Mutating a minibinder against ribosomal protein uS9

The target was the bacterial small ribosomal subunit protein uS9.

Target sequence: MKEVIDTVGRRKTSVARAFLTPGKGTVTVNKRPVEEYFKDEFKRQQALRPLTLCEKAEEFDVKINVQGGGLSGQSGAVSLAIARALTESDEALRAVLRTERLLTRDPRMVERKKFGRKKARKRFQFSKR

Starting binder sequence: MKEIIKLLKEQMKEIDKIVDKLEIMIDYYYDKGDEETAKMLERIAQKFLHIAFNIPEIVEELQ

This is the structural model for those sequences.
């Protein structure tokens, strides 16, 4: 039987700690329902994206403690913490989470590399460079 | 008490620097196909991140 999975994610100055346990899909942030804590639907969807992507939203209860930064950074930190917890629960999820850039702190760095921008080409149009 | 709080805040910044470098290395090794090294670095980064999560709580208790 799986115990509690305890992971941390960080985005900017925000740090989130996620406790993942088998359950029915209850998600709390700082002892409040996730819908109450992240009232903005976009930030809430961003924070929970790993659960919805992996279709695990009703298989786990997630308790999150988050500190620092603003709600935007906290949303990203929560997403990272959950994504890392999911890969610990099921290693097969790592590939899909990494492909969707949910396991990296700075998706812009990954996106730049994916397009081969550092070697150029395709430019860019004016560019020249 | 102020000196301890100041030191803890300074340590938070240093931990951030360490984690930033670790995360760059983790991405590098995954892209290179070396999952064993990347996973080892992920475990190390998690240890530092757990410390960083506790520092603000400690500072609050000291105030």
């Amino acid at each position: 039987m799986k115990e509690v999975i305890d992971t941390v994610g960080r985005r900017k100055t925000s740090v989130a700690r996620a406790f993942l346990t088998p359950g029915k899909g209850t998600v709390t942030v700082n002892k409040r329902p996730v819908e109450e804590y992240f009232k903005d639907e976009f930030k809430r969807q961003q924070a929970l994206r790993p659960l919805t992507l992996c279709e695990k939203a009703e298989e786990f209860d997630v308790k999150i403690n988050v500190q620092g930064g603003g709600l935007s950074g906290q949303s990203g930190a929560v997403s990272l913490a959950i994504a890392r917890a999911l890969t610990e629960s099921d290693e097969a999820l790592r590939a899909v989470l990494r492909t969707e850039r949910l396991l990296t702190r700075d998706p812009r760095m990954v996106e730049r590399k994916k397009f081969g921008r550092k070697k150029a080409r395709k430019r860019f149009q004016f560019s020249k460079r | 008490m102020k000196e301890i709080i100041k030191l803890l805040k300074e340590q938070m910044k240093e931990i951030d620097k360490i984690v930033d470098k670790l995360e760059i290395m983790i991405d590098y090794y995954y892209d290179k196909g070396d999952e064993e090294t990347a996973k080892m670095l992920e475990r190390i980064a998690q240890k530092f991140l757990h410390i960083a999560f506790n520092i603000p709580e400690i500072v609050e208790e000291l105030q």

All structures and binding effects described here were predicted by computation, and none was measured at the bench.

With Q46M+H50I, the binder was predicted to bind more loosely than the starting design, which served as the reference. On its second helix, Gln46 had hydrogen-bonded to the backbone of target Val8, and His50 to target Asp6. Neither hydrophobic replacement could readily make those bonds, a plausible reason for the loss, although the variant could not be placed reliably on the target.

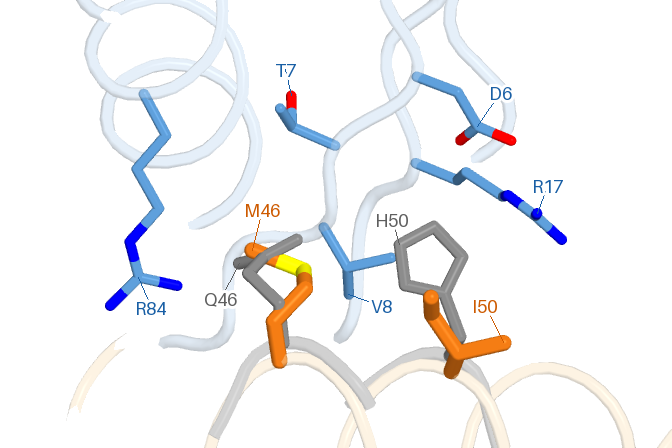
Q46M+H50I near target Asp6, Thr7 and Val8, with old side chains in gray, new ones in orange and target residues in blue. In every panel, a dashed line is a polar contact in that particular model; a bond that most other predictions lack is treated as absent in the text.

Against the reference, V19Y+Y30D ranked far lower for predicted binding. On the binder's first helix, Val19 had only grazed target Arg10, whereas Tyr30 had lain against target Arg94 and Arg98 and hydrogen-bonded to the former. No dependable complex emerged, but aspartate may have been too small to replace the ring, or Tyr19 too bulky.

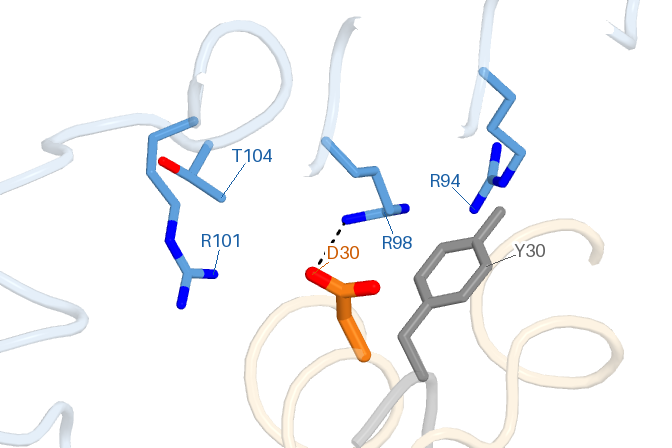
Y30D beside target Arg94 and Arg98.

The main point about I24L+E42R was that it greatly weakened the modelled interaction. Binder Ile24 had made no lasting target contact, while Glu42 had formed a salt bridge with target Arg94. Setting arginine opposite arginine was the likelier problem, though the new geometry was uncertain.

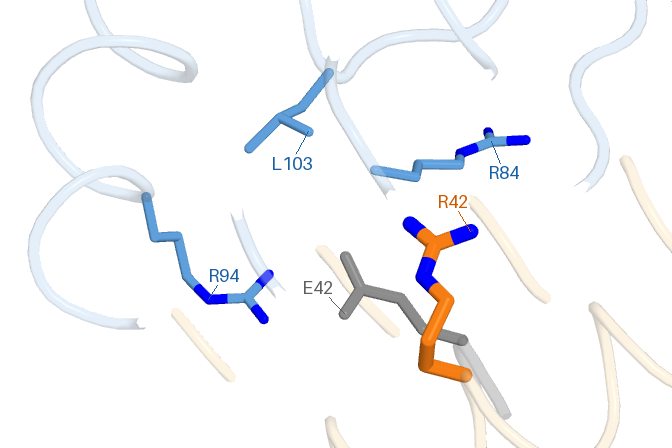
E42R with target Arg84, Arg94 and Leu103.

For K39Y+L49D, the predicted outcome was a loss of affinity, with no well-defined binding mode. Binder Lys39 had paired with target Glu91, and Leu49 had rested on target Val8 and Arg10. Either removing the ion pair or pressing a carboxylate against valine could have been costly.

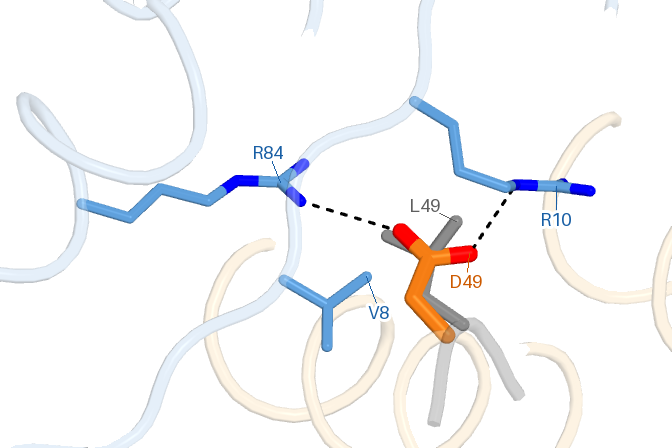
L49D near target Val8 and Arg10.

The binder bearing Q46Y+F53H was expected to engage the target far less tightly than the reference. Its Phe53 had covered a patch of target sheet formed by Val15, Ala16, Arg17, Asn65 and Gln67. The smaller, more polar histidine probably suited that patch poorly, and tyrosine may have disrupted Gln46's hydrogen bond, but the model was too uncertain to tell.

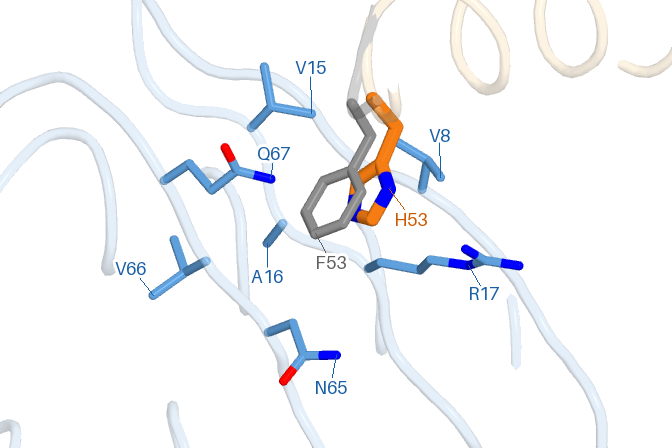
F53H, with the variant laid onto the earlier design's pose, among target Val15, Arg17, Asn65 and Gln67.

Q46V+H50R gave looser predicted binding and no trustworthy placement. Valine's side chain could not reproduce the bond to the backbone of target Val8. Arginine might have paired with target Asp6, but binder His50 had also lain against target Arg17, where a positive charge could be repelled.

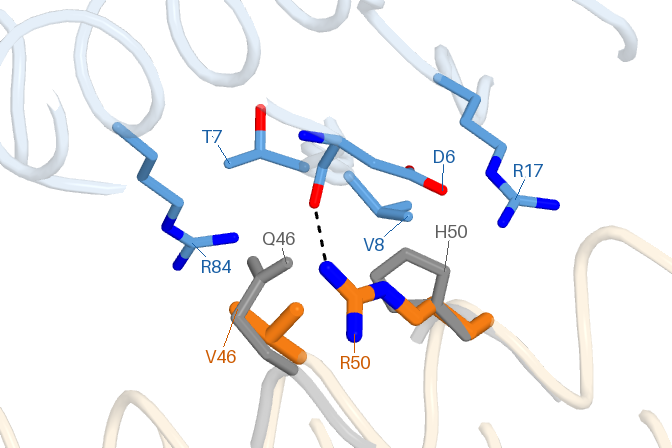
Q46V+H50R beside target Asp6, Val8 and Arg17.

Compared with the reference, D16E+E23Q ranked about equally for predicted binding and was not kept. Binder Asp16 had formed a salt bridge with target Arg10, which Glu16 scarcely reached. At binder position 23, glutamine gave up the salt bridges to target Arg84 and Arg105, yet hydrogen-bonded to the first and still leaned on the second. These charges seemed dispensable, at least with a polar residue of similar length at 23.

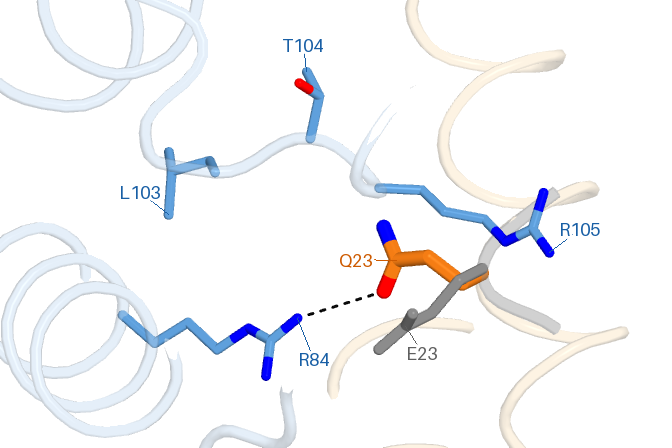
E23Q with target Arg84 and Arg105.

D16H+N54H left the computed interaction about as strong as before, so the reference stood. Binder His16 replaced the salt bridge to target Arg10 with a hydrogen bond, and His54 hydrogen-bonded to target Arg17, which Asn54 had only brushed. Binder Val19 and Glu23 also gained contacts with Arg10. The additions may simply have offset what was lost.

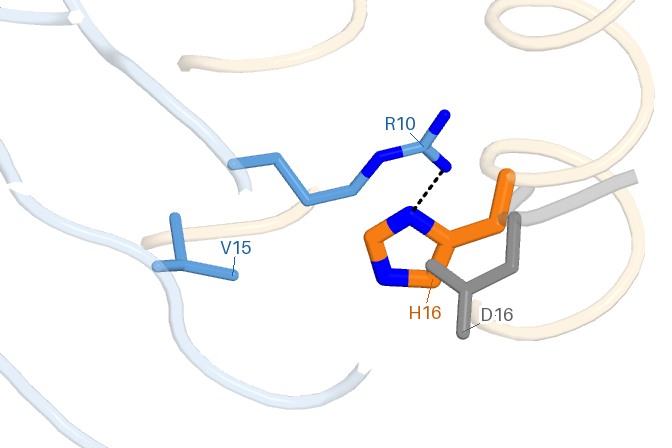
D16H near target Arg10 and Val15.

The prediction for E23W+D31E was a loss of affinity. Binder Asp31 had paired with target Arg98, and glutamate preserved that charge. Suspicion therefore fell on the bulky tryptophan, introduced where binder Glu23 had bridged target Arg84 and Arg105, although no reliable structure supported this reading.

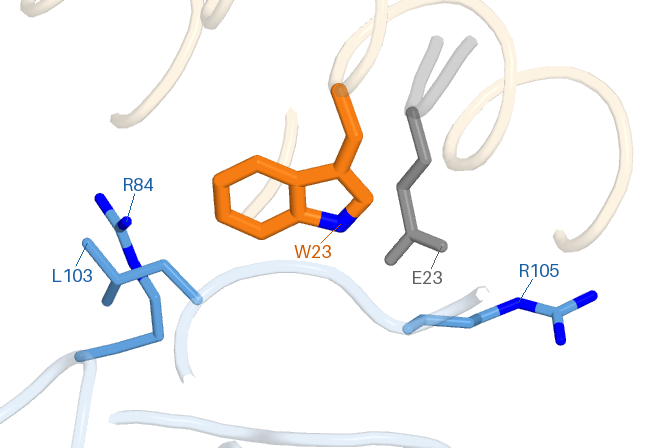
E23W among target Arg84, Leu103 and Arg105.

Carrying Q46N+H50K, the binder was predicted to hold the target less tightly than the reference, and its position was unresolved. Asparagine kept the amide of Gln46 but perhaps fell short of the backbone of target Val8. Lysine, like arginine before it, would have put a positive charge near target Arg17.

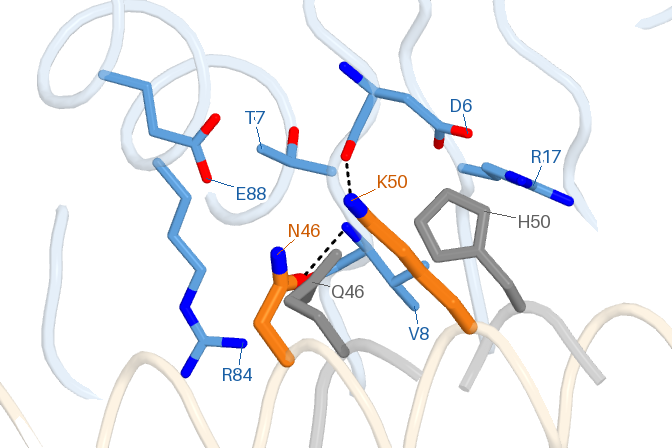
Q46N+H50K with target Asp6, Val8 and Arg17.

With V19F+Q46S, modelled binding became much looser, leaving no contacts that could be trusted. Serine was probably too short to stand in for binder Gln46 against target Thr7 and Val8. An aromatic residue at binder position 19 had again accompanied a large loss, suggesting crowding near target Arg10, but it was never tested alone.

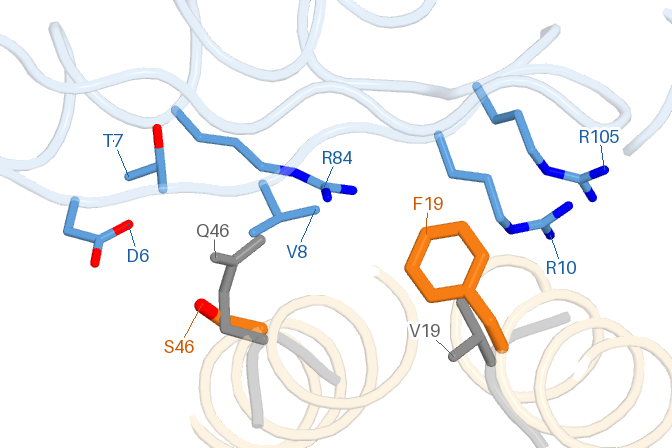
V19F+Q46S near target Thr7, Val8 and Arg10.

D31E+Q46N ranked below the reference for predicted binding. Both mutations preserved the functional group while changing its reach, toward target Arg98 and Val8 respectively. The complex was poorly defined, but the result suggested that side-chain length mattered at one or both sites.

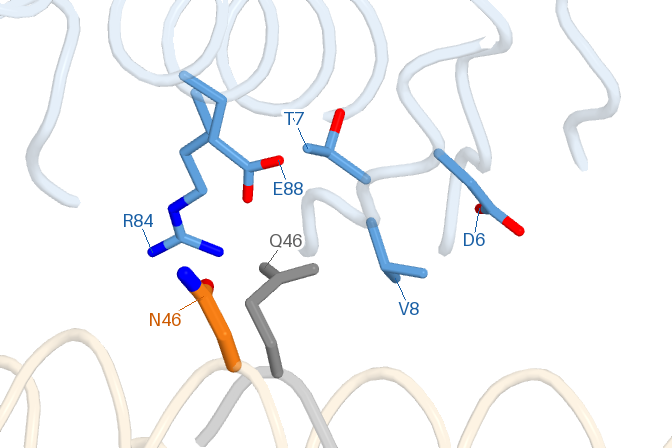
Q46N beside target Thr7 and Val8.

The effect of E23D+H50F was to weaken the predicted interaction and leave the docking uncertain. Aspartate may have struggled to reach target Arg84 and Arg105, while phenylalanine offered a ring without histidine's ability to hydrogen-bond to target Asp6.

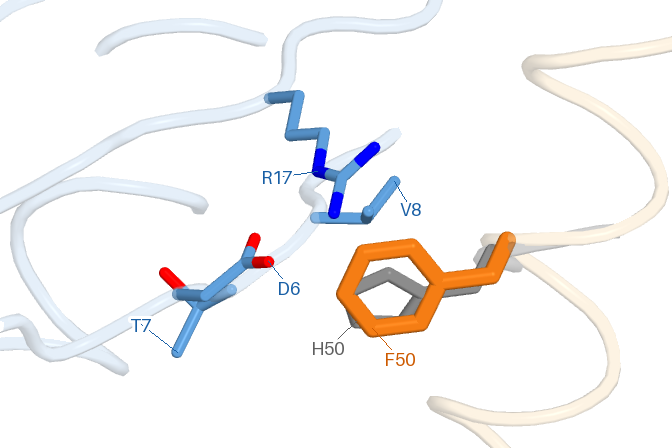
H50F among target Asp6, Thr7, Val8 and Arg17.

For D20W+E23W, the computed result was lower affinity. Binder Asp20 and Glu23 had together formed salt bridges with target Arg10, Arg84 and Arg105. The tryptophans found no convincing fit, presumably because they added bulk while removing the charge that complemented this basic cluster.

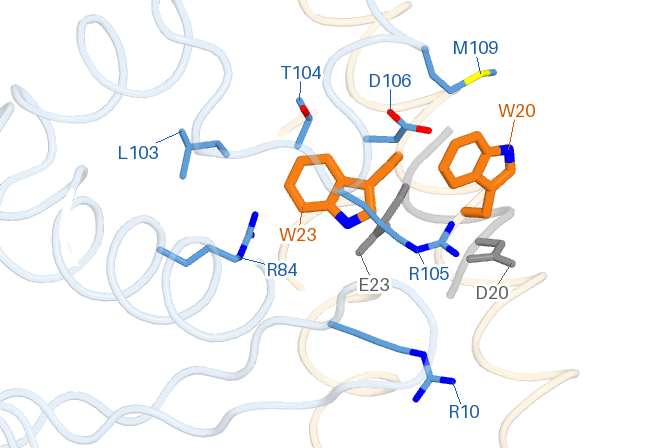
D20W+E23W with target Arg10, Arg84 and Arg105.

The binder bearing Y30F+P56A was predicted to engage the target more tightly, and it became the reference. Binder Phe30 lost tyrosine's hydrogen bond to target Arg94 but still lay against Arg94 and Arg98, suggesting that the ring was what counted. Binder Ala56 kept proline's contact with target Gln67 and may have eased strain in the helix. The contacts alone did not explain the gain, since binder Asp20 also lost its salt bridge to target Arg10, and Phe53 its backbone hydrogen bond to target Gln67.

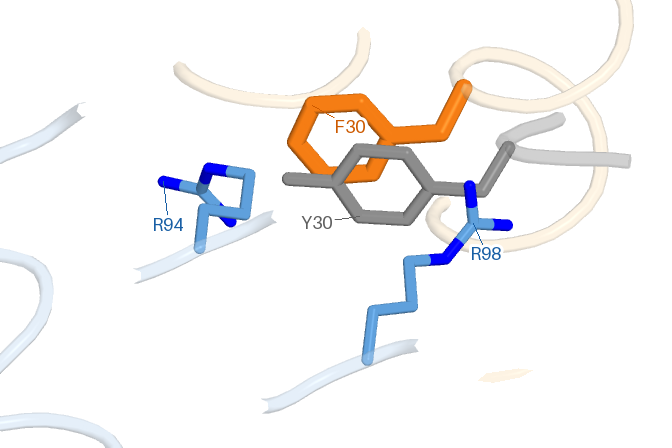
Y30F beside target Arg94 and Arg98.

On that background, H50R+F53E was predicted to bind far more loosely and was dropped. Binder Arg50 lost histidine's packing and its bond to target Asp6, and sat close to the like charge of target Arg17. Binder Glu53 formed a salt bridge with Arg17 and still touched target Val15, but gave up target Ala16 and Asn65. The new ion pair apparently could not make up for the repulsion and lost packing.

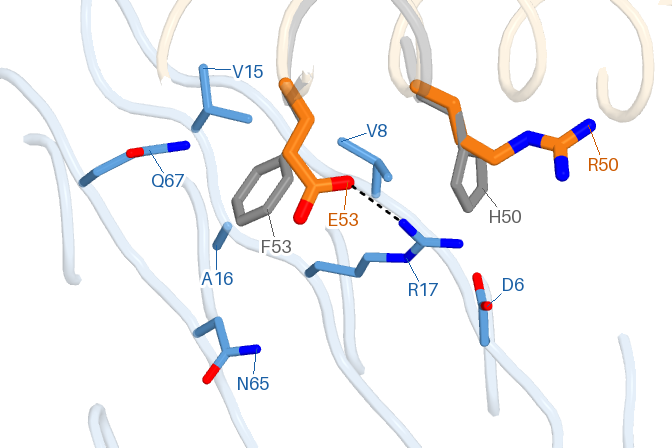
H50R+F53E among target Asp6, Val15, Arg17 and Asn65.

Set against the reference, K13E+D27E ranked higher for predicted binding, and both mutations were carried forward. Binder position 13 made no persistent target contact before or after. Binder Glu27 kept the salt bridge to target Arg98 without Asp27's backbone hydrogen bond, and Leu49 slipped off target Arg10. No new contact accounted for the improvement, but a more negative binder may have suited this basic target, and glutamate favors helices more than aspartate does.

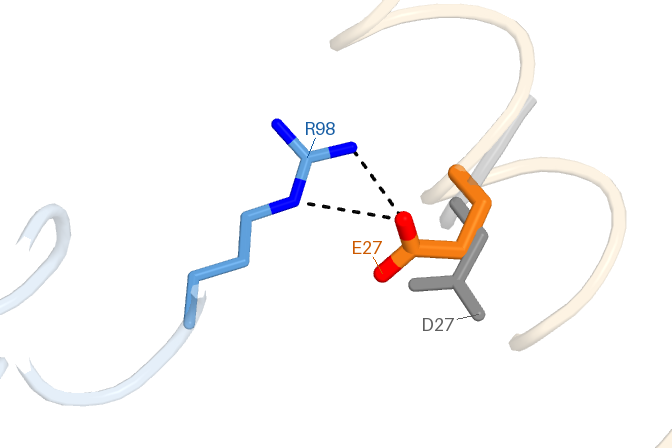
D27E next to target Arg98.

Adding D16S+A52L strengthened the predicted interaction over the updated reference, and both were kept. Binder Asp16 had paired with target Arg10 and Arg105, whereas Ser16 only skimmed Arg10, as did either residue at binder position 52. Meanwhile binder Asp20 regained its salt bridge to Arg10, Glu57 settled against target Gln67, and Glu23 lost its packing against target Arg105 while keeping the ion pair. The benefit may thus have come indirectly, through a small shift in how the helices sat.

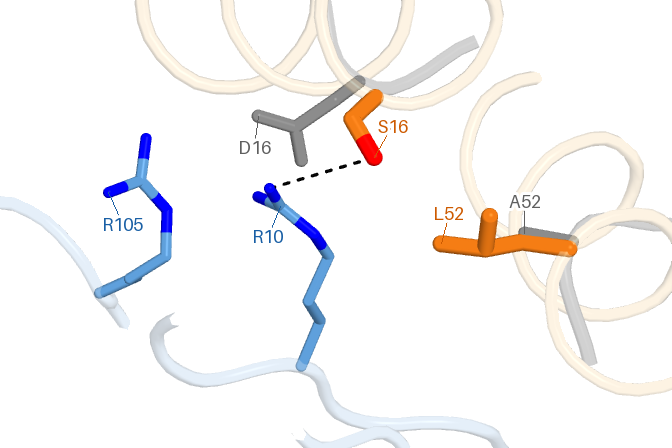
D16S+A52L near target Arg10 and Arg105.

This last variant was the best overall, combining K13E+D16S+D27E+Y30F+A52L+P56A. It ranked far above the starting design for predicted binding, and its interface was modelled with confidence.

Final binder sequence: MKEIIKLLKEQMEEISKIVDKLEIMIEYYFDKGDEETAKMLERIAQKFLHILFNIAEIVEELQ

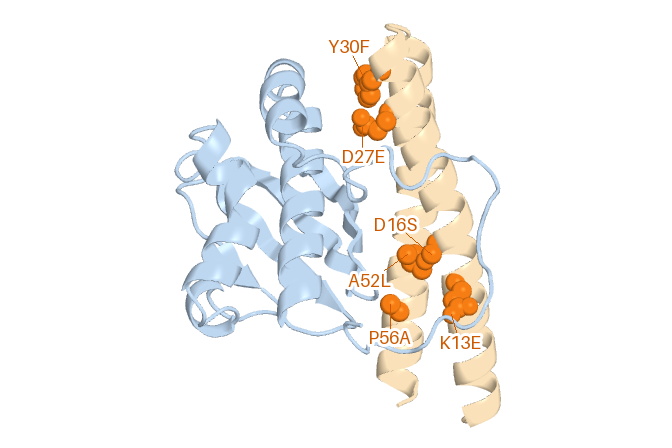
The whole final complex, with the target in pale blue, the binder in pale orange and side chains that differ from the start as orange spheres.

On the binder's first helix, the predictions favored an acidic face matched to the target's arginines: Asp20 toward Arg10 and Arg105, Glu23 toward Arg84 and Arg105, and Glu27 and Asp31 toward Arg98. Binder position 30 suited an aromatic ring against target Arg94 and Arg98, with no need for a hydroxyl. Position 16 did not need a charge, and glutamine appeared tolerable at 23.

On the second helix, they favored binder Lys39 and Glu42 opposite target Glu91 and Arg94, with Gln46 and His50 hydrogen-bonding to the target's Val8 backbone and Asp6. Hydrophobic Leu49 and Phe53 covered the target's sheet, and alanine sufficed at 56.

Every variant that replaced binder Gln46, His50 or Phe53 lost predicted affinity. The predictions also argued against aromatic bulk at binder positions 19, 20 and 23, positive charge at 42 or 50, and acids in place of the packing residues at 30, 49 and 53. Because the mutations always came in pairs, each of these single-position preferences remained an inference.